# Tuning an antibody against CutA

The target is the divalent-cation tolerance protein CutA from unclassified Candidatus Hadarchaeia.

Target sequence: MFSIVLTTVKDRREANRISRALVSEKLAACVSIIPNVSSVYRWQGRVEKSREMILVIKTATKKMERLTSRIRELHSYQVPEIISLKVQGGLPQYLKWLKESLD

Starting antibody Fv: VH: QVHLVQSGSELKKPGASVKVSCKASGYTFTNSKMKWVRQAPGQGLEWMGWIFPGTGFTAYAQGFTGRFVFSLDTSVDTAFLEISSLKTEDTGIYYCATTDLRLLNTPHASTFSMTVWGRGTLVTVSS VL: QSVLTQPPSASGTPGQSVNISCSGSSSIDEESYVYWYQQLPGTAPKLLIYRNDERPSGVPDRFSGSKSDTSASLAISGLRSEDEADYYCATDADDGLNLLFGGGTKLTVL

Predicted complex (target, then binder):
Amino acid sequence: MFSIVLTTVKDRREANRISRALVSEKLAACVSIIPNVSSVYRWQGRVEKSREMILVIKTATKKMERLTSRIRELHSYQVPEIISLKVQGGLPQYLKWLKESLD
Amino acid sequence: QVHLVQSGSELKKPGASVKVSCKASGYTFTNSKMKWVRQAPGQGLEWMGWIFPGTGFTAYAQGFTGRFVFSLDTSVDTAFLEISSLKTEDTGIYYCATTDLRLLNTPHASTFSMTVWGRGTLVTVSS
Amino acid sequence: QSVLTQPPSASGTPGQSVNISCSGSSSIDEESYVYWYQQLPGTAPKLLIYRNDERPSGVPDRFSGSKSDTSASLAISGLRSEDEADYYCATDADDGLNLLFGGGTKLTVL
């Protein structure tokens, strides 16, 4: 089945580099880049804020282990956000394309 | 605490090889990238690249893709830098460095936020 | 390859402020992160500033960083004799996987 993986990156250069690598290596069928994200979180007793971009990565669930490892290799953050959501359903023609894009 | 202990200084002739070690402690070795930085005598810092102990993936800076090899022994939490076919221009101090997020204001800090450094290994290459 | 340019030297007297510049029109833009490293004589480098203007634990607030269009600056206020060191700026290299150091600035405290 299919998964959506979310990761946040520090800038446009990183977003493009990771997206191109994942798609060209067939670890993702598609990566959507959402710019201008403000992340608000608690860290070491303080509320902190970071400006980031979100990568929305569409992939097959069977690719998840290799995808996660590859993101860790390419990602500049020490501990990157890498979280996944199961795709419950979708347009059959799109899902077929998604599968074929990953072999 | 996070510590990086590097091997002692080396005196080599041109054409020889050297292997510098960097033993890590105080963190899970496979969770943090290990960076290598060179400094020739009287010169500035020069970025060499890094290795990720989690997968063994390496990234070499331009100019370090030939005679320079990063490697690991994860059973003893140690990273290595090997330099083959040594030249006199390889003379310098070789540092390893890593990141301890506990010293930083955000978990979103880049691996280039190198909060922990080894003391450096002097490699002298002379005829 | 991109270059980060720093003045080779800077000086100040104790108690004064000093700024060390780092320029790189092709290496620094509005999205770049700039780092600053201090190297005291005979020692390993120490991270002073990351993410343009943030200080790790243990770095006093008299060290501050700033970044604009194609340049960055390290400011040191309340200058002390122990601040005499080499200072390096750094940013992501063009490949996005590696780091690029500036040439370094030797700070003398007179």

Every structure and binding effect described here is computed, not measured.

## 1. What does H:T106->I do?

H:T106, in CDR-H3, hydrogen-bonds to Y41 on a target strand. (H: and L: mark the heavy and light chains, each numbered sequentially; target residues have no prefix.) Predicted affinity is essentially unchanged, so the starting design remains the baseline. Isoleucine only grazes Y41 and W43, suggesting that the lost bond is worth little.

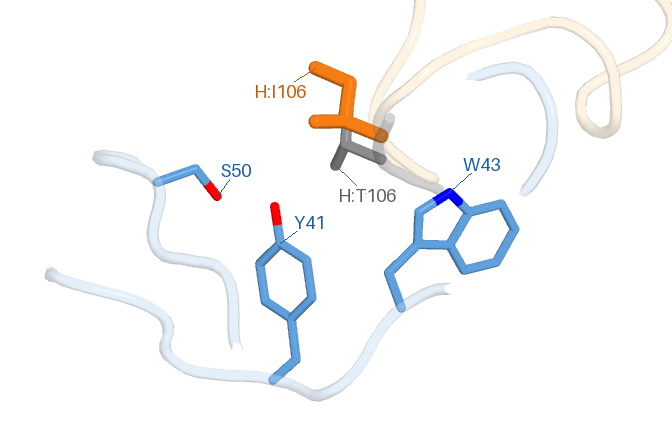
H:T106->I is shown with Y41, W43 and S50, the old side chain gray, the new one orange and the target's residues blue. These views use one predicted model apiece and draw its polar contacts as dashes; the text counts only contacts that most of the models share.

## 2. How do H:F52->A, H:L101->M and L:R51->W fare together?

H:F52 rests against the helix residues R72 and E73, H:L101 against W43, Q78 and V79, and L:R51 hydrogen-bonds to S50. The trio scores far below the baseline. The antibody cannot be placed reliably, leaving no contacts to explain why.

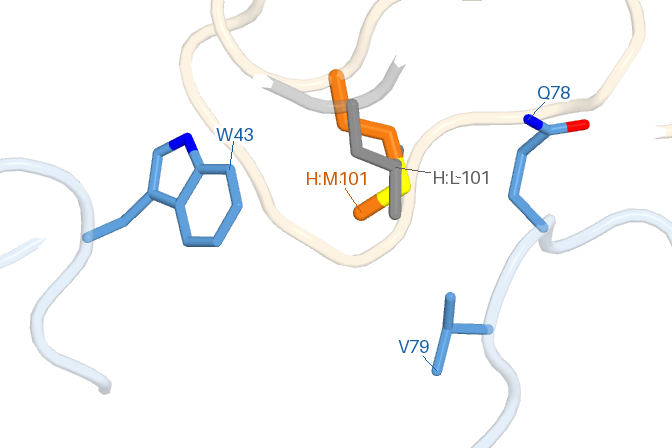
H:L101->M is shown with W43, Q78 and V79.

## 3. What about H:T106->H?

This step revisits the threonine bonded to Y41. The change is expected to enhance affinity and joins the baseline. Histidine keeps a hydrogen bond to Y41 and also packs against it, so a larger polar side chain probably engages this strand more fully.

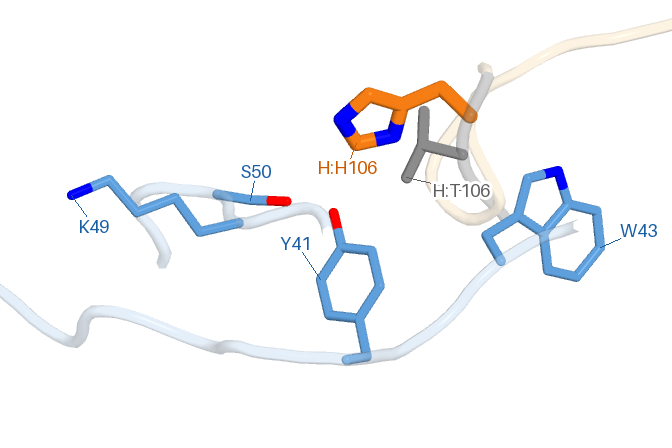
H:T106->H appears with Y41, W43, K49 and S50.

## 4. What follows from H:S32->P and H:T111->N?

Both old residues hydrogen-bond to Q78, and H:T111 also pairs backbones with S76. The predicted effect is negative. Both bonds to Q78 disappear, though asparagine adds bonds to the backbone of H75 and S76. Loosening the hold on Q78 may be the cost, but neither change is tested alone.

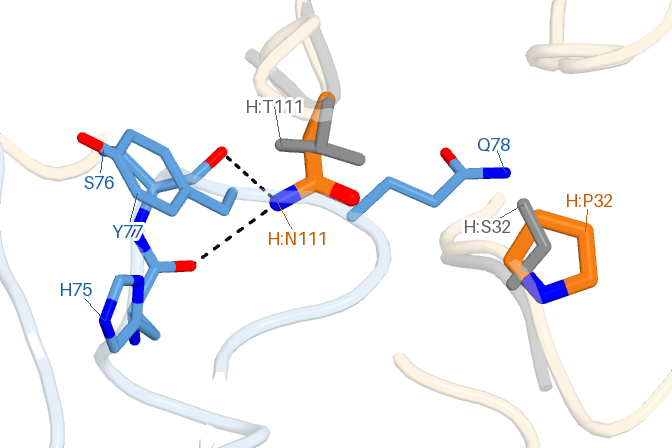
H:T111->N and H:S32->P appear with H75, S76, Y77 and Q78.

## 5. How does H:T99->L compare?

H:T99 lies against Q78 and bonds to it through its backbone. Predicted affinity is much lower. Leucine keeps both contacts, but H:A109 loses its backbone bond with Q78, and H:L104 its bond to Q44. The extra bulk may push CDR-H3 out of position.

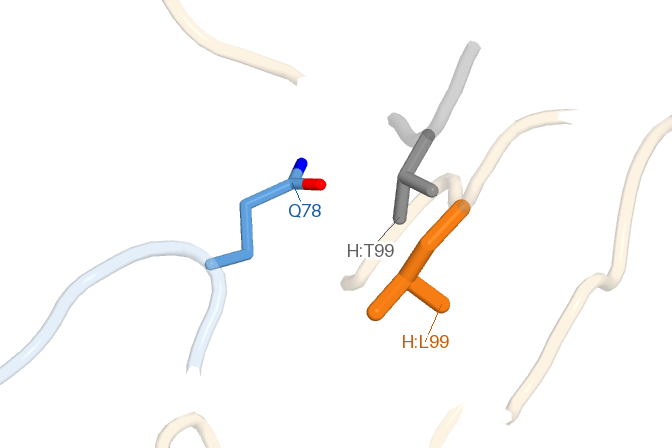
H:T99->L is drawn beside Q78.

## 6. What do H:L103->Q, H:P107->R and H:T111->N do?

H:L103 has no lasting contact, H:P107 sits against Y41 and W43, and H:T111 bonds to S76 and Q78. The set comes out ahead in the prediction and becomes the baseline.

Arginine retains the aromatic contacts, packs against V79 and bonds to its backbone, while its own backbone bonds to E48. H:H106 switches its hydrogen bond from Y41 to E48. H:N111 engages the backbone of H75 and S76, and H:Q103 merely brushes Q44. Arginine plausibly helps by offering a long, polar-tipped side chain and the backbone NH that proline lacks, though its share is not isolated.

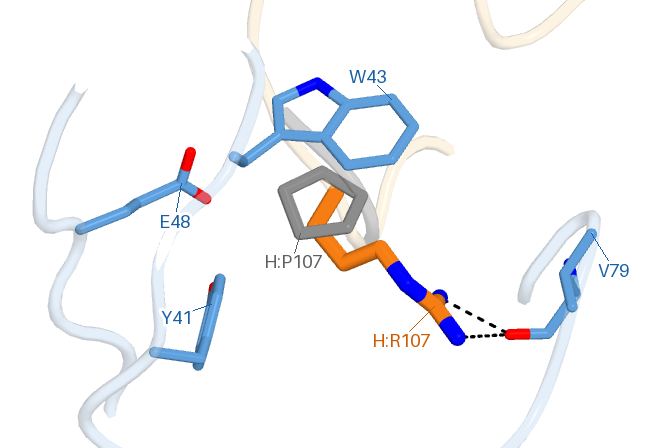
H:P107->R is shown with Y41, W43, E48 and V79.

## 7. Where do H:T99->I, H:N105->L and L:D29->T lead?

H:T99 holds Q78, H:N105 skims W43, Q44, R46 and E48, and L:D29 forms a salt bridge with R13. The predicted effect is strongly negative. Isoleucine still touches Q78 but loses the backbone bond, leucine stays peripheral, and the salt bridge goes. Bulk at H:99 is again a suspect.

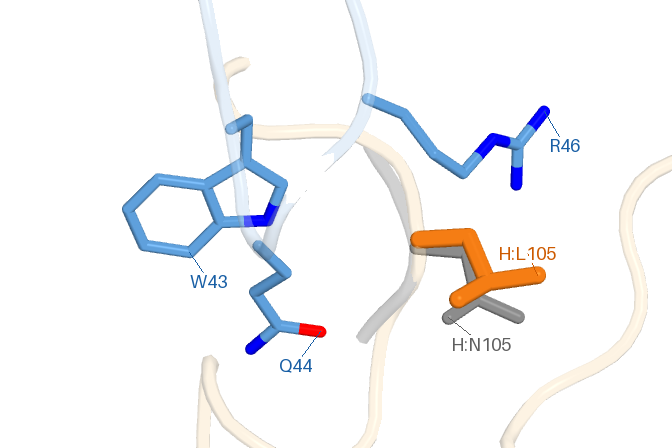
H:N105->L appears with W43, Q44 and R46.

## 8. What happens with H:F52->H, H:H106->T and H:N111->M?

H:F52 contacts R72 and E73, H:H106 bonds to E48, and H:N111 to the backbone of H75 and S76. This combination comes out far behind in the prediction. H:H52 reaches only R72, threonine trades E48 for Y41, and methionine keeps just the backbone pairing with S76. These separate losses probably add up.

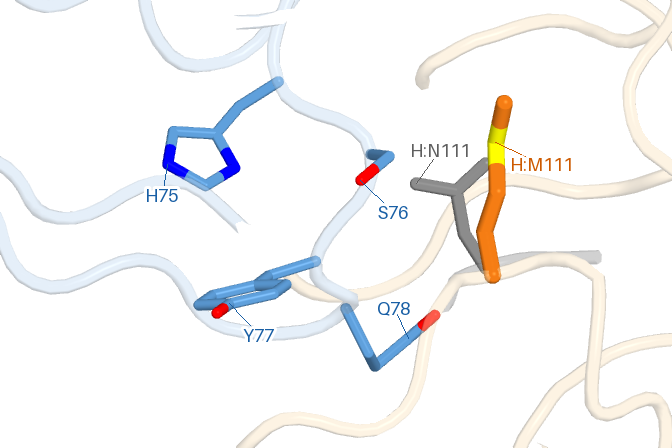
H:N111->M is drawn with H75, S76, Y77 and Q78.

## 9. What is the effect of H:N105->P, H:H106->T and H:S110->D?

H:H106 engages E48, while H:N105 lies loosely near W43 and H:S110 near S76. The changes are expected to reduce affinity sharply. Aspartate settles against S76 and proline makes little contact, but both H:106 and H:R107 lose their bonds to E48. Releasing that strand may be responsible, perhaps compounded by proline constraining the loop.

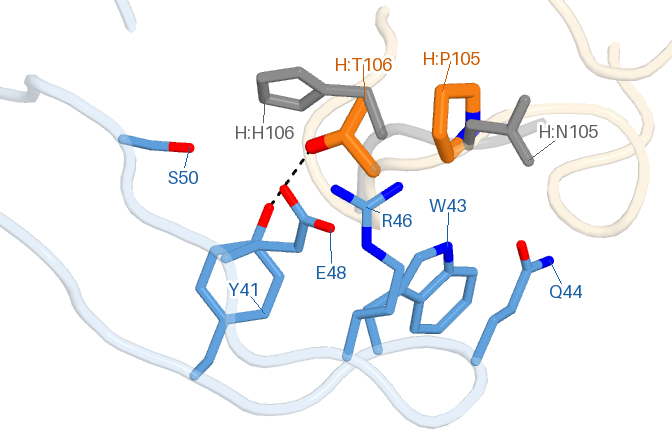
H:H106->T and H:N105->P appear with Y41, W43, Q44 and E48.

## 10. How do L:D29->P and L:S32->K play out?

In CDR-L1, L:D29 pairs with the charge of R13, which L:S32 only grazes. Predicted affinity holds level, and the baseline stays. Proline gives up the salt bridge and lysine remains marginal, so that bridge seems dispensable.

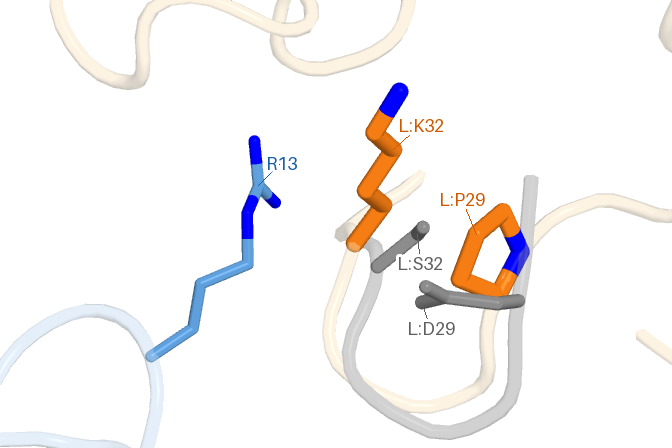
L:D29->P and L:S32->K are shown with R13.

## 11. What comes of H:L101->P, H:H106->T and H:R107->P?

H:L101 touches W43, Q78 and V79, H:H106 holds E48, and H:R107 spans Y41, W43, E48 and V79. The variant scores far below the baseline. Both prolines preserve the packing partners, but the bonds to E48 vanish as threonine returns to Y41. Packing alone appears insufficient here.

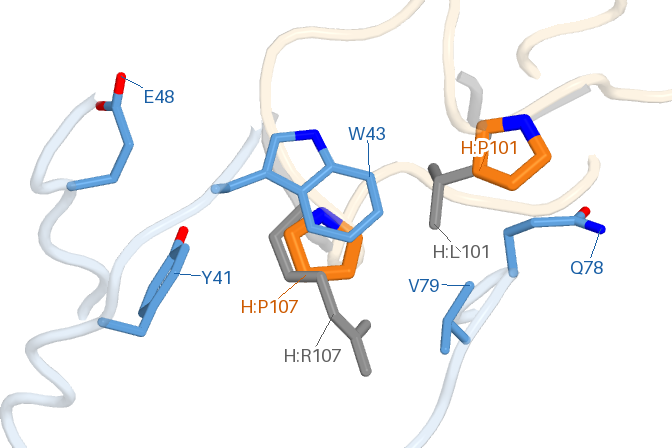
H:R107->P and H:L101->P are drawn with Y41, W43, E48, Q78 and V79.

## 12. What about H:N31->D, H:T99->S and L:E30->D?

H:N31 skims R72 and Q78, H:T99 holds Q78, and L:E30 has no stable partner. The predicted effect is roughly neutral, and none is kept. H:D31 gains a salt bridge with R72, serine touches Q78 without the backbone bond, and L:D30 stays unengaged. A small residue may be tolerated at H:99, or gain and loss may cancel.

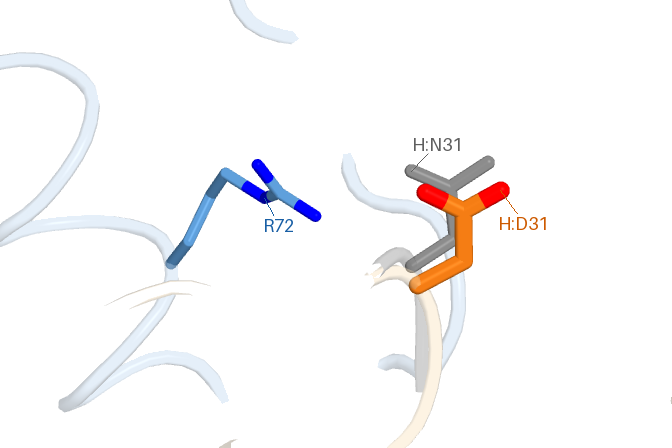
H:N31->D appears beside R72.

## 13. How do H:F57->P, H:N111->L and L:Y33->Q compare?

H:F57 leans on E73, H:N111 bonds to the backbone of H75 and S76, and L:Y33 lies against K10. Predicted affinity is far lower. Proline still meets E73, but leucine cannot make asparagine's side-chain bonds, and glutamine hardly reaches K10. H:H106 also loses its bond to E48, so the damage is probably spread out.

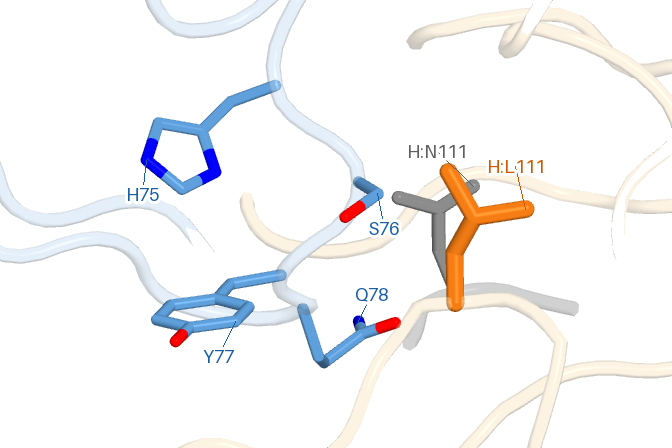
H:N111->L is shown with H75, S76, Y77 and Q78.

## 14. What does L:L97->E do?

L:L97, in CDR-L3, sits against L74 on a target helix. The change comes out behind in the prediction. Glutamate only brushes L74 and R17, forming no salt bridge. It likely sacrifices a hydrophobic contact for little return.

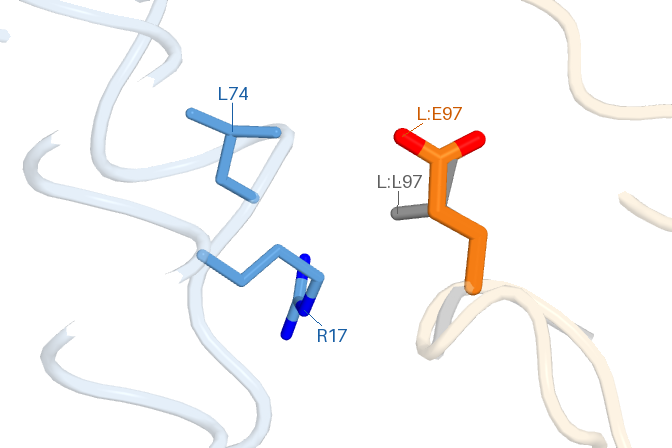
L:L97->E is drawn with R17 and L74.

## 15. Where do H:F52->Q and L:G96->E lead?

H:F52 covers R72 and E73, and the backbone of L:G96 bonds to R17. The pair is expected to reduce affinity greatly. Glutamate gains salt bridges with R13 and R17, while glutamine scarcely meets R72 or E73. Losing the aromatic ring may outweigh the new charge pairs, or CDR-L3 may need glycine's flexibility.

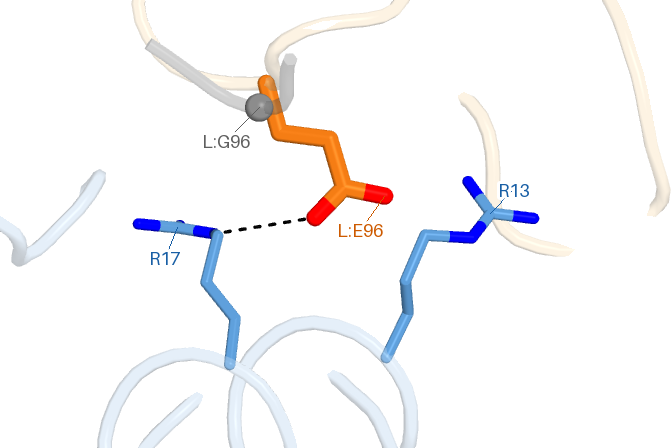
L:G96->E appears with R13 and R17.

## 16. What happens with H:L101->N, H:N105->M and H:N111->H?

H:L101 contacts W43, Q78 and V79, H:N105 hovers around Q44, and H:N111 bonds to H75 and S76. The set scores about level with the baseline, which stands. Asparagine lets go of V79, methionine stays loose, and histidine exchanges side-chain bonds for packing against S76 and Q78. That packing may offset the losses.

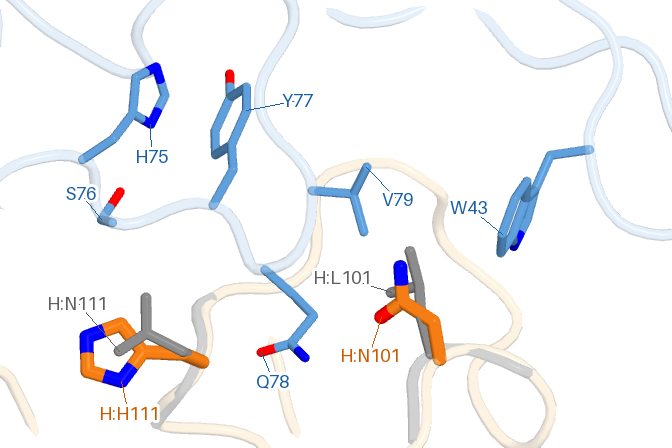
H:N111->H and H:L101->N are shown with W43, S76, Q78 and V79.

## 17. How do H:H106->R and H:S110->T fare?

H:H106 touches and hydrogen-bonds to E48, while H:S110 grazes S76, Y77 and Q78. Predicted affinity is higher, and both enter the baseline. Arginine forms a salt bridge with E48 and bonds to S50 and the backbone of K49, and threonine nestles against S76. A long, positive side chain seems well matched to this strand's acidic and polar groups, although threonine may contribute too.

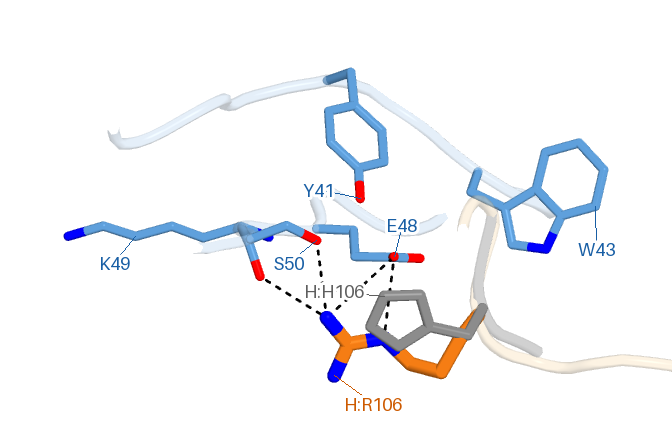
H:H106->R is drawn with Y41, W43, E48, K49 and S50.

## 18. What follows from H:S32->T, L:D95->N and L:L97->F?

H:S32 bonds to Q78, L:D95 skims R17, and L:L97 rests on L74. The predicted effect is negative. Threonine and phenylalanine keep those partners, and the backbone bond to R17 moves from L:G96 to L:N95. H:T30 and H:T99 lose backbone bonds to R72 and Q78, hinting that larger side chains shift the fit.

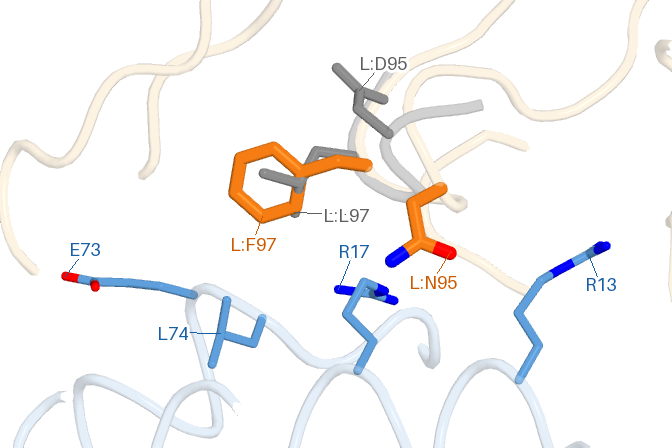
L:L97->F and L:D95->N appear with R13, R17, E73 and L74.

## What does CutA want from a binder?

The best design comes from step 17 and scores far above the start. It carries H:L103->Q, H:T106->R, H:P107->R, H:S110->T and H:T111->N, all in CDR-H3.

Final antibody Fv: VH: QVHLVQSGSELKKPGASVKVSCKASGYTFTNSKMKWVRQAPGQGLEWMGWIFPGTGFTAYAQGFTGRFVFSLDTSVDTAFLEISSLKTEDTGIYYCATTDLRQLNRRHATNFSMTVWGRGTLVTVSS VL: QSVLTQPPSASGTPGQSVNISCSGSSSIDEESYVYWYQQLPGTAPKLLIYRNDERPSGVPDRFSGSKSDTSASLAISGLRSEDEADYYCATDADDGLNLLFGGGTKLTVL

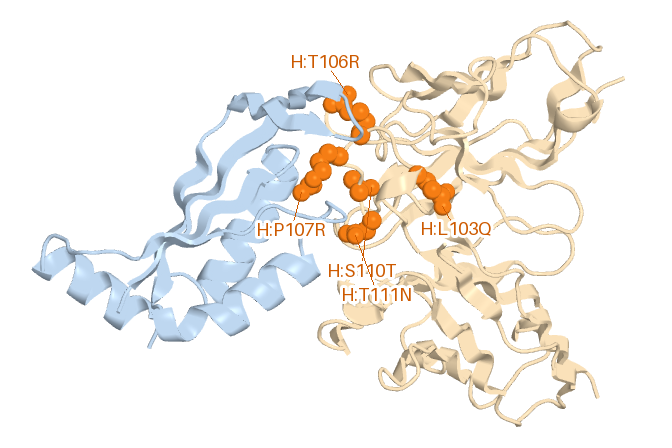
The final complex shows the target in pale blue, the antibody in pale orange and the changed side chains as orange spheres.

The predictions favor a CDR-H3 that grips both the strands around Y41, W43 and E48 and the loop from H75 to V79. Long side chains that donate hydrogen bonds suit H:106 and H:107, with arginine at both in the best design. H:99, beside Q78, does best small, and H:111 appears to prefer a polar residue. Outside that loop, the predictions favor keeping phenylalanine at H:52 against R72, serine at H:32 for Q78, and leucine at L:97 against L74.

The clearest things to avoid are bulk at H:99 and a negative charge at L:97, each tested alone. Combined changes also argue against replacing H:F52, putting leucine or methionine at H:111, or giving up the bonds to E48. New salt bridges to R13, R17 or R72 bring no net predicted gain in the combinations tried, so they are a poor reason to give up existing packing and backbone bonds.